# Mutating an antibody Fv against the plasmid stabilization protein ParE

The target was the plasmid stabilization system protein ParE from Dyadobacter, possibly a single domain of the full protein.

Target sequence: MEVEIRPVVVSDLAIESLENIYTYGLETFSYASATLFIEELYVRINQLSVEYFHHPICRFVPTKTGIYRNLQHGKYLVVYRVKPERVEVLNIIHSSRSPSKIKATRKIKI

The binder was an antibody Fv, made of heavy and light variable domains.

Starting design: VH: QVKLVQSGAEVKKPGASVKVSCKASGYTPFLYYVAWVRQAPGQGLEWIGEIHLINGKTNYAQKFQGRATMTADTSTSTVYMELSSLRSEDTAVYYCARWNYLNRVLRVWGQGTTVTVSS VL: DIQMTQSPSSLSASVGDRVTITCQASQDIYGYLNWYQQKPGKAPKLLIYYTDSLRSGVPSRFSGSGSGTDYTFTISSLQPEDIATYYCQQGYSKPYTFGGGTKVEIK

Predicted complex (target, then binder):
């Protein structure tokens, strides 16, 4: 079966979140644990180029078309939206954040 | 905010080697490669290669394979690029830049290091 | 290696003019195309990534478009601070090659 590849584009906010997650991991856990966690997250984000429909619709940003989805990695949610031409990673948010903070990702421009 | 600070200008003779450093101020996330790009006087940008800051994995453009060697020192957040067997056509400004693998883009650039190769 | 052919090599335009720069890849690069601005004596700055995604803080007069092998960079209304050389770069296949650059001047 031929899978439609959609390039993954990551917002400036999501890049900052990745840096903050790694920094927090280094301060809180071992170097090995923090590095493994973020390496796995990096791989999973890259895999969205083909796995964009494999993760749940984001319940905090419901739409008729269900374009907003989230990938859970540990306690973090990778909030992304699926466009015909690409996958847009909007932010990466700790799952304990308020629903309104998660919903605000809808306003992020790529 | 990540900032890249490079070592100072170098003057070398043909056949010598040069080693340029690139230090990241602030925290260095493992998600980035550091790429090296050069620019000869009056010319465009030329990709040399990249190194991963944490695991040391390198990739070199074929033109530089065997002459370029990149290393990283994670304890000082510093990357090095060494170019051997220098020729006059290696005269250029050498830039380091943060390569963002997820977006495949050079998001943050160092200030550049001028390397002059003259007899 | 993927060859990136950028046109024109230079141009001169008036303030307020629409400026268009094109970049053609020797093979499909699937939208992995970036645009950089370089002012004299300075390092390049990222403006646009993935064909048309504007970096945060970049003025909206800058835009990109294209697909396959053919990509376009546009300044909708040229400003004096836009005097620079602009480079495309493909991010699809290593080595990540650059176009030859386009020098933009105000006449």
């Amino acid at each position: 079966m031929e899978v439609e590849i959609r390039p993954v584009v990551v917002s400036d906010l999501a890049i900052e979140s990745l840096e903050n997650i790694y920094t927090y991991g280094l301060e809180t856990f071992s170097y090995a644990s923090a590095t493994l966690f973020i390496e796995e997250l990096y791989v999973r984000i890259n895999q969205l180029s083909v796995e964009y429909f494999h993760h749940p619709i984001c319940r905090f940003v419901p739409t008729k078309t269900g374009i907003y989805r989230n990938l859970q990695h540990g306690k973090y949610l990778v909030v992304y939206r699926v466009k015909p031409e690409r996958v847009e990673v909007l932010n990466i948010i700790h799952s304990s954040r308020s629903p309104s903070k998660i919903k605000a990702t809808r306003k992020i421009k790529i | 905010q990540v900032k890249l600070v490079q070592s100072g200008a170098e003057v070398k003779k043909p056949g010598a080697s040069v080693k340029v450093s690139c230090k990241a101020s602030g925290y260095t996330p493992f998600l980035y490669y550091v790429a090296w790009v050069r620019q000869a006087p009056g010319q465009g940008l030329e990709w040399i290669g990249e190194i991963h800051l944490i695991n040391g994995k390198t990739n070199y453009a074929q033109k530089f394979q065997g002459r370029a060697t990149m290393t990283a020192d994670t304890s000082t957040s510093t990357v090095y690029m060494e170019l051997s067997s220098l020729r006059s056509e290696d005269t250029a400004v050498y830039y380091c830049a943060r390569w963002n693998y997820l977006n495949r883009v050079l998001r943050v650039w160092g200030q550049g290091t001028t390397v002059t190769v003259s007899s | 290696d993927i060859q990136m052919t950028q046109s024109p090599s230079s141009l001169s335009a008036s303030v307020g003019d629409r400026v268009t720069i094109t970049c053609q890849a020797s093979q499909d690069i699937y939208g992995y195309l970036n645009w950089y601005q370089q002012k004299p004596g300075k390092a390049p700055k990222l403006l646009i990534y993935y064909t048309d995604s504007l970096r945060s803080g970049v003025p909206s007069r800058f835009s990109g478009s294209g697909s396959g092998t053919d990509y376009t960079f546009t300044i909708s209304s040229l400003q004096p601070e836009d005097i620079a050389t602009y480079y495309c770069q493909q991010g699809y296949s290593k080595p990540y090659t650059f176009g030859g650059g386009t020098k933009v001047e105000i006449k």

The modelled site on ParE spanned a helical surface, including the stretch from D12 to Y31 and residues Y42, I45 and N46, together with the neighboring strand residues V8 to V10 and R86. Target residues appear here without a prefix, while H: and L: mark the binder's heavy and light chains. Numbering is sequential along each chain and follows no antibody scheme.

Every structure was predicted, and every verdict on binding came from computed interface scores rather than from experiment. Each candidate carried one mutation and was compared with the running best. At first that was the starting design, which could not be placed on ParE with confidence.

## H:N103W

Putting tryptophan into CDR-H3 with H:N103W was expected to reduce affinity. Neither the parent nor the candidate had a reliable binding mode, so no particular contact could be blamed. The mutation exchanged a small hydrogen-bonding amide for a bulky ring, and the extra surface did not settle the complex. H:N103 stayed.

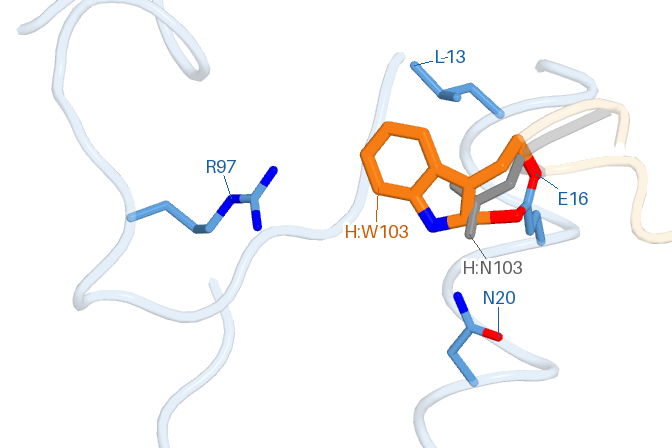
H:N103W near target L13, E16, N20 and R97, with the old binder laid onto the new pose, the old side chain gray, the new one orange and target residues blue. The close-ups each come from a single predicted structure, whose polar contacts are dashed; the discussion ignores those that don't recur across predictions.

## H:P29H

The CDR-H1 mutation H:P29H was expected to leave affinity about the same. The proline's contacts were unknown in the uncertain starting complex, and the histidine found no consistent partner on ParE. Its ring could in principle stack or form hydrogen bonds, but it did neither dependably. Proline was retained.

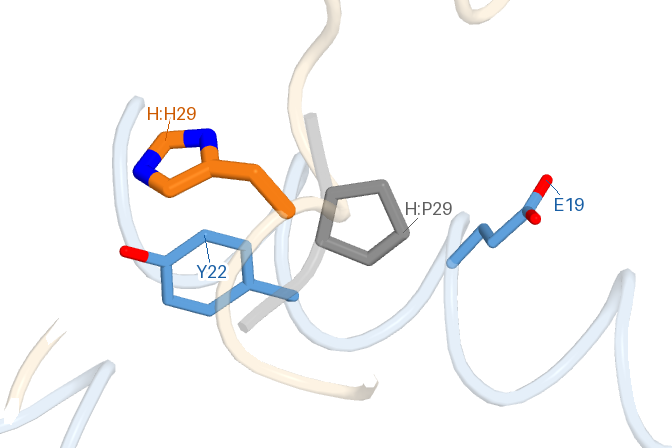
H:P29H with target E19 and Y22.

## H:Y27L

No real change in affinity was expected from H:Y27L, also in CDR-H1. Leucine preserved hydrophobic character while giving up the aromatic ring and hydroxyl. With the binding mode uncertain both before and after, the tie said little about what this position preferred. The starting design remained the running best.

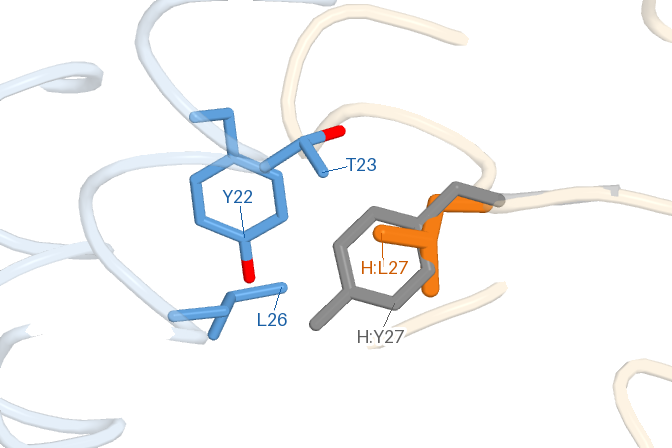
H:Y27L with target Y22, T23 and L26.

## H:F30E

H:F30E, which replaced a CDR-H1 phenylalanine with glutamate, was expected to enhance affinity. The binder now took up a definable position, in which H:E30 just grazed Y42. So faint a contact hardly explained the gain, and removing a large hydrophobic ring may have mattered more than adding a carboxylate. This candidate became the running best.

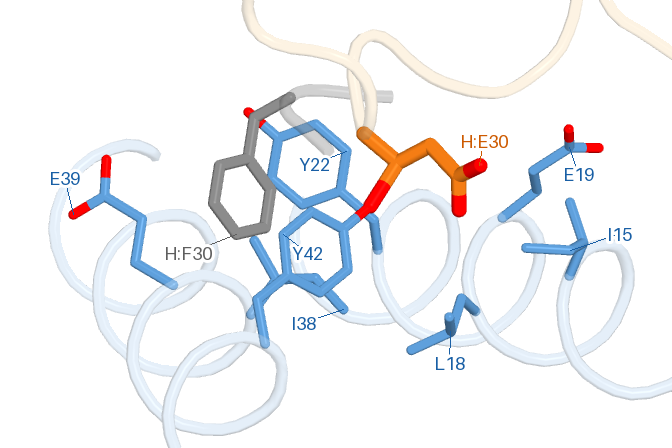
H:F30E among target residues including E19, Y22, E39 and Y42.

## H:I54V

Shortening a CDR-H2 side chain with H:I54V was expected to make little difference to affinity. The isoleucine had only brushed Y31, and valine, one carbon smaller, made no lasting contact. The lost contact was probably too marginal to matter. The mutation was not adopted.

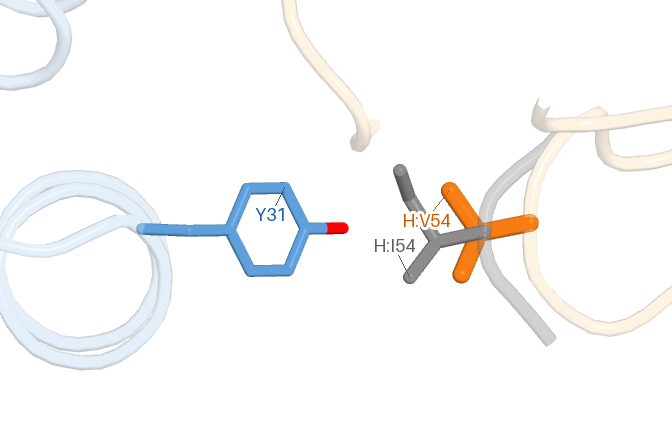
H:I54V with target Y31.

## L:Y32H

In CDR-L1, L:Y32H was expected to reduce affinity. The tyrosine had made only light contact with P7, yet with histidine the complex could no longer be placed reliably. The smaller, more polar ring may have given less support at this edge of the site, although the contact alone seemed too small to account for the result. Tyrosine stayed.

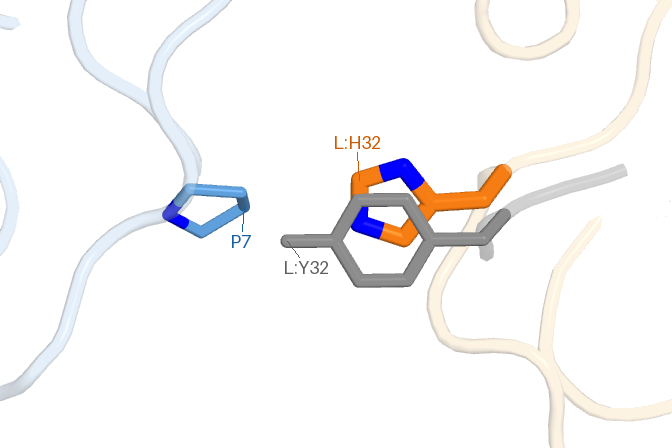
L:Y32H with target P7.

## H:E30Y

Returning an aromatic ring to CDR-H1 through H:E30Y was expected to reduce affinity. The glutamate's glancing contact with Y42 gave way to an uncertain binding mode. Both phenylalanine and tyrosine had now fared worse than glutamate here, which suggested that a large ring suited the position poorly. H:E30 was kept.

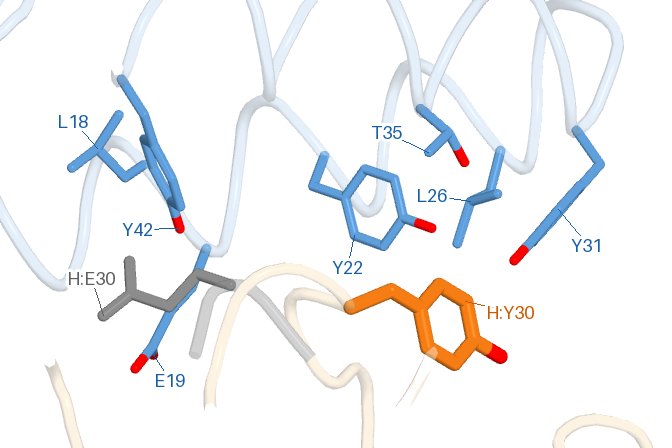
H:E30Y laid onto the earlier design's pose, near target residues including E19, Y22, L26 and Y42.

## H:L102D

A large reduction in affinity was expected from H:L102D in CDR-H3. The leucine had nestled against V10, Y42 and I45, bridging a strand and a helix of ParE, whereas the aspartate candidate had no dependable binding mode. A carboxylate gives up favorable interactions with water when buried, and this largely nonpolar patch probably offered little in return. Leucine remained.

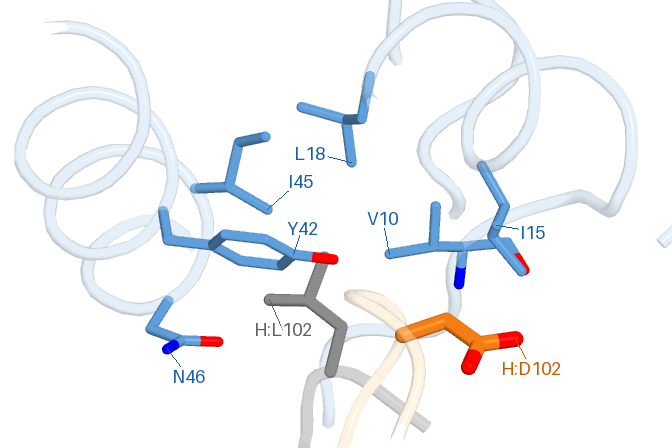
H:L102D among target residues including V10, Y42 and I45.

## H:Y32L

Affinity was expected to hold roughly steady with H:Y32L in CDR-H1. The tyrosine had rested against Y42, while leucine only skimmed Y22 and E39. Elsewhere, H:I54 came to lie against Y31, so a gain in one loop may have offset a loss in another. The running best did not change.

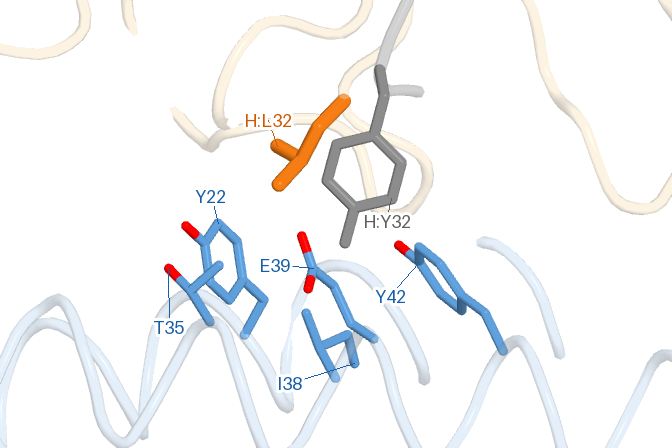
H:Y32L near target residues including Y22, E39 and Y42.

## H:N100Q

Lengthening a CDR-H3 amide with H:N100Q was expected to enhance affinity. Asparagine had scarcely reached I15, but glutamine packed against it, and H:L31 gained contact with Y22. The extra methylene plausibly supplied the missing reach while preserving a polar tip. This candidate became the running best, carrying H:F30E and H:N100Q.

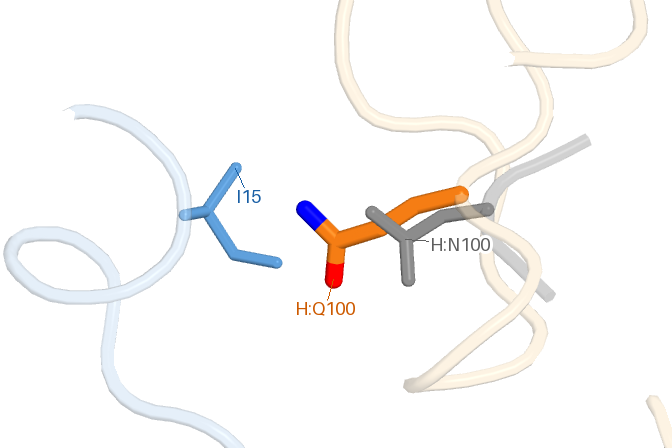
H:N100Q with target I15.

## H:Y32F

Removing a hydroxyl from CDR-H1 with H:Y32F was expected to leave affinity essentially unchanged. In the running best, H:Y32 formed hydrogen bonds to E19 and Y42 and also leaned on Y42. Phenylalanine held no persistent contact at all. Together with the leucine result, this suggested that the tyrosine's interactions contributed little overall, however convincing they looked. The mutation was set aside.

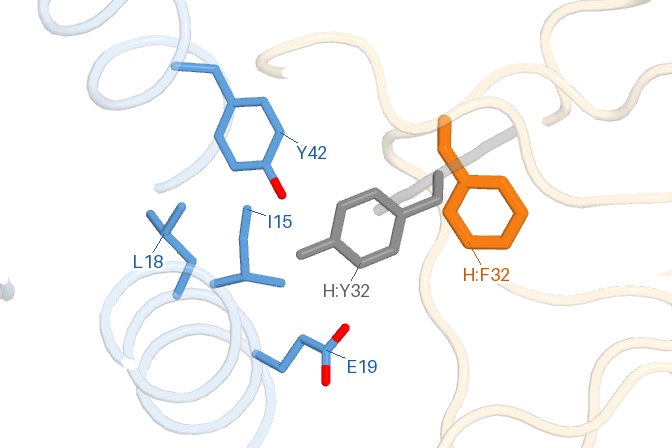
H:Y32F with target I15, L18, E19 and Y42.

## L:Y32W

L:Y32W enlarged the CDR-L1 ring and was expected to enhance affinity. Tyrosine had grazed P7, and tryptophan lightly touched both P7 and V8. Across the interface, H:P29 gained contact with E19, while H:L31 lost its packing against Y22 and I38.

The order of histidine, tyrosine and tryptophan at this position fitted a preference for a larger ring. The direct contacts were faint, however, so a shift in how the whole Fv sat may have contributed. The mutation joined the running best.

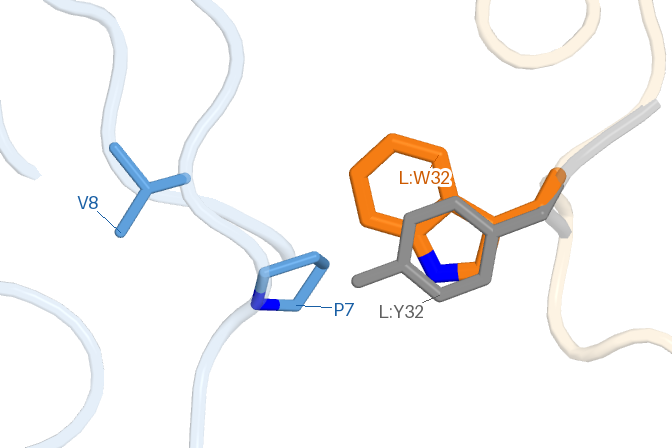
L:Y32W with target P7 and V8.

## H:E30S

With H:E30S in CDR-H1, affinity was expected to stay much as it was. Glutamate and serine each made only slight contact with Y22. Around them, H:L31 regained I38, H:Y32 formed a hydrogen bond to Y42 and H:Y101 formed one to N46, but H:Y27 lost L26 and H:P29 lost E19.

Because neutral serine did about as well, the negative charge appeared dispensable. Across the four residues tried, the simplest inference was that this position favored a polar side chain without a ring. H:E30 stayed in the running best.

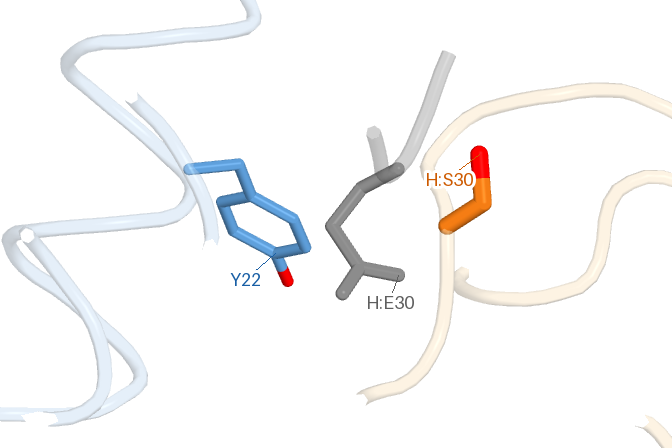
H:E30S with target Y22, with the old binder laid onto the new pose.

## L:Y49D

The framework mutation L:Y49D was expected to reduce affinity sharply. The tyrosine had lain against V9 and formed a hydrogen bond to the backbone of V10, and without it the binding mode became uncertain. Aspartate was probably too short and too polar to cover the valine and reach the same backbone. Even a residue outside the CDRs could evidently be central to the interface, and L:Y49 was retained.

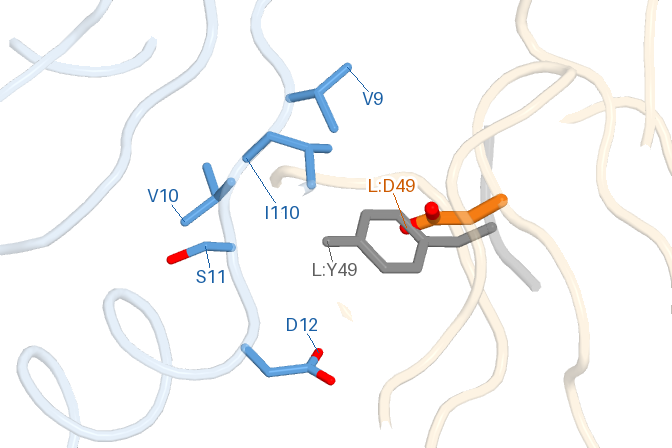
L:Y49D near target residues including V9, V10 and D12.

## H:Y101P

Introducing proline into CDR-H3 with H:Y101P was expected to enhance affinity. Both the old and new residues packed against Y42, so the contacts did not explain the improvement. Proline restricts the backbone, and it may have held the loop in a shape that presented the neighboring H:Q100 and H:L102 well. The mutation was carried into the running best.

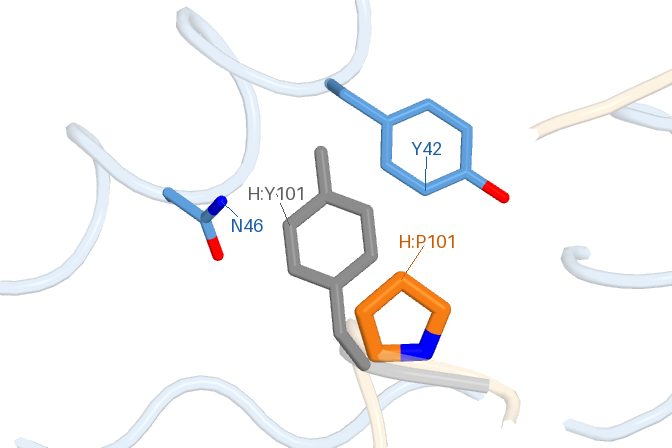
H:Y101P with target Y42 and N46.

## H:Q100W

H:Q100W, in CDR-H3, was expected to reduce affinity greatly. Glutamine had combined packing against I15 with a hydrogen bond to Y42. Tryptophan touched both I15 and L18, and L:Y50 gained contact with R86, but the hydrogen bond disappeared.

Additional contacts therefore did not ensure a better prediction. With asparagine apparently too short and tryptophan perhaps too bulky, this position seemed to suit a slender side chain with enough reach and a polar end. H:Q100 was kept.

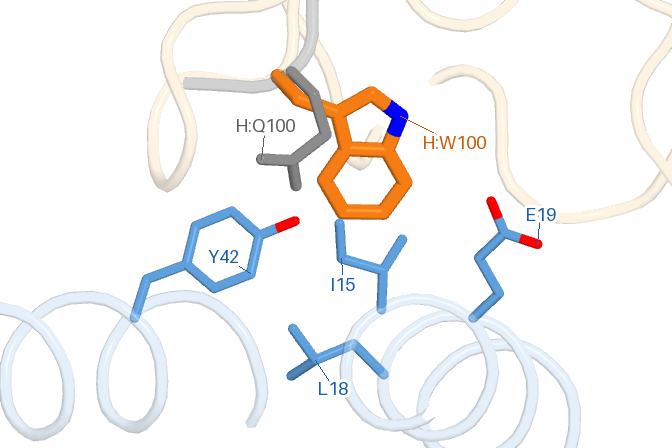
H:Q100W with target I15, L18, E19 and Y42.

## The resulting design

The best design overall combined H:F30E, H:N100Q, H:Y101P and L:Y32W. It was expected to have far higher affinity than the start, and its interface was predicted with confidence.

Final design: VH: QVKLVQSGAEVKKPGASVKVSCKASGYTPELYYVAWVRQAPGQGLEWIGEIHLINGKTNYAQKFQGRATMTADTSTSTVYMELSSLRSEDTAVYYCARWQPLNRVLRVWGQGTTVTVSS VL: DIQMTQSPSSLSASVGDRVTITCQASQDIYGWLNWYQQKPGKAPKLLIYYTDSLRSGVPSRFSGSGSGTDYTFTISSLQPEDIATYYCQQGYSKPYTFGGGTKVEIK

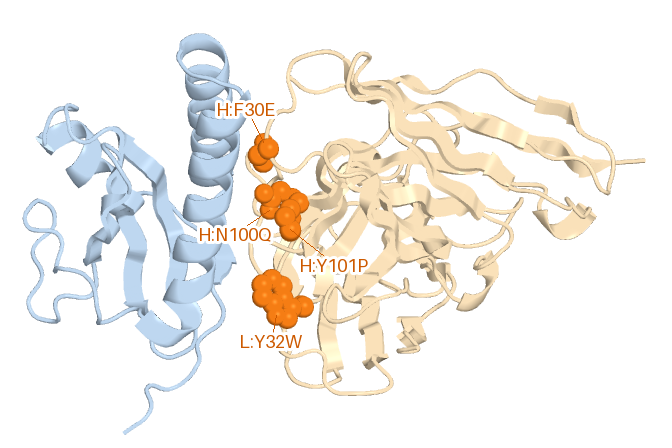
The whole final complex, with ParE pale blue, the binder pale orange and side chains that differ from the start shown as orange spheres.

## What the predictions favored against ParE

CDR-H3 supplied the core of the modelled interface. The predictions favored a hydrophobic side chain at H:L102 against V10, Y42 and I45, a long amide at H:Q100 spanning I15 and Y42, and proline between them. The neighboring H:N103 formed a hydrogen bond to the V10 backbone. From the light chain, L:Y49 bonded to that residue's backbone too and covered V9, while L:Y50 lay against P7 and V9.

Complementary charges surrounded this core. H:R98 paired with E19, H:R107 and L:R55 with D12, and L:D52 with R86. L:S56 and L:S53 added hydrogen bonds to D12 and R86, respectively. None of these binder residues was mutated, so their individual importance remained untested.

At the edges, the predictions favored tryptophan at L:32, although it made no firm contact in the final model, and a polar, nonaromatic residue at H:30. Glutamate there ended up close to the like-charged E19, and serine had been a comparable alternative. H:32 and H:54 tolerated the substitutions tried without benefiting from them.

The clearest changes to avoid were aspartate in place of H:L102 or L:Y49 and tryptophan in place of H:Q100. The predictions also disfavored a large ring at H:30, histidine at L:32 and, on less certain structural evidence, tryptophan at H:103.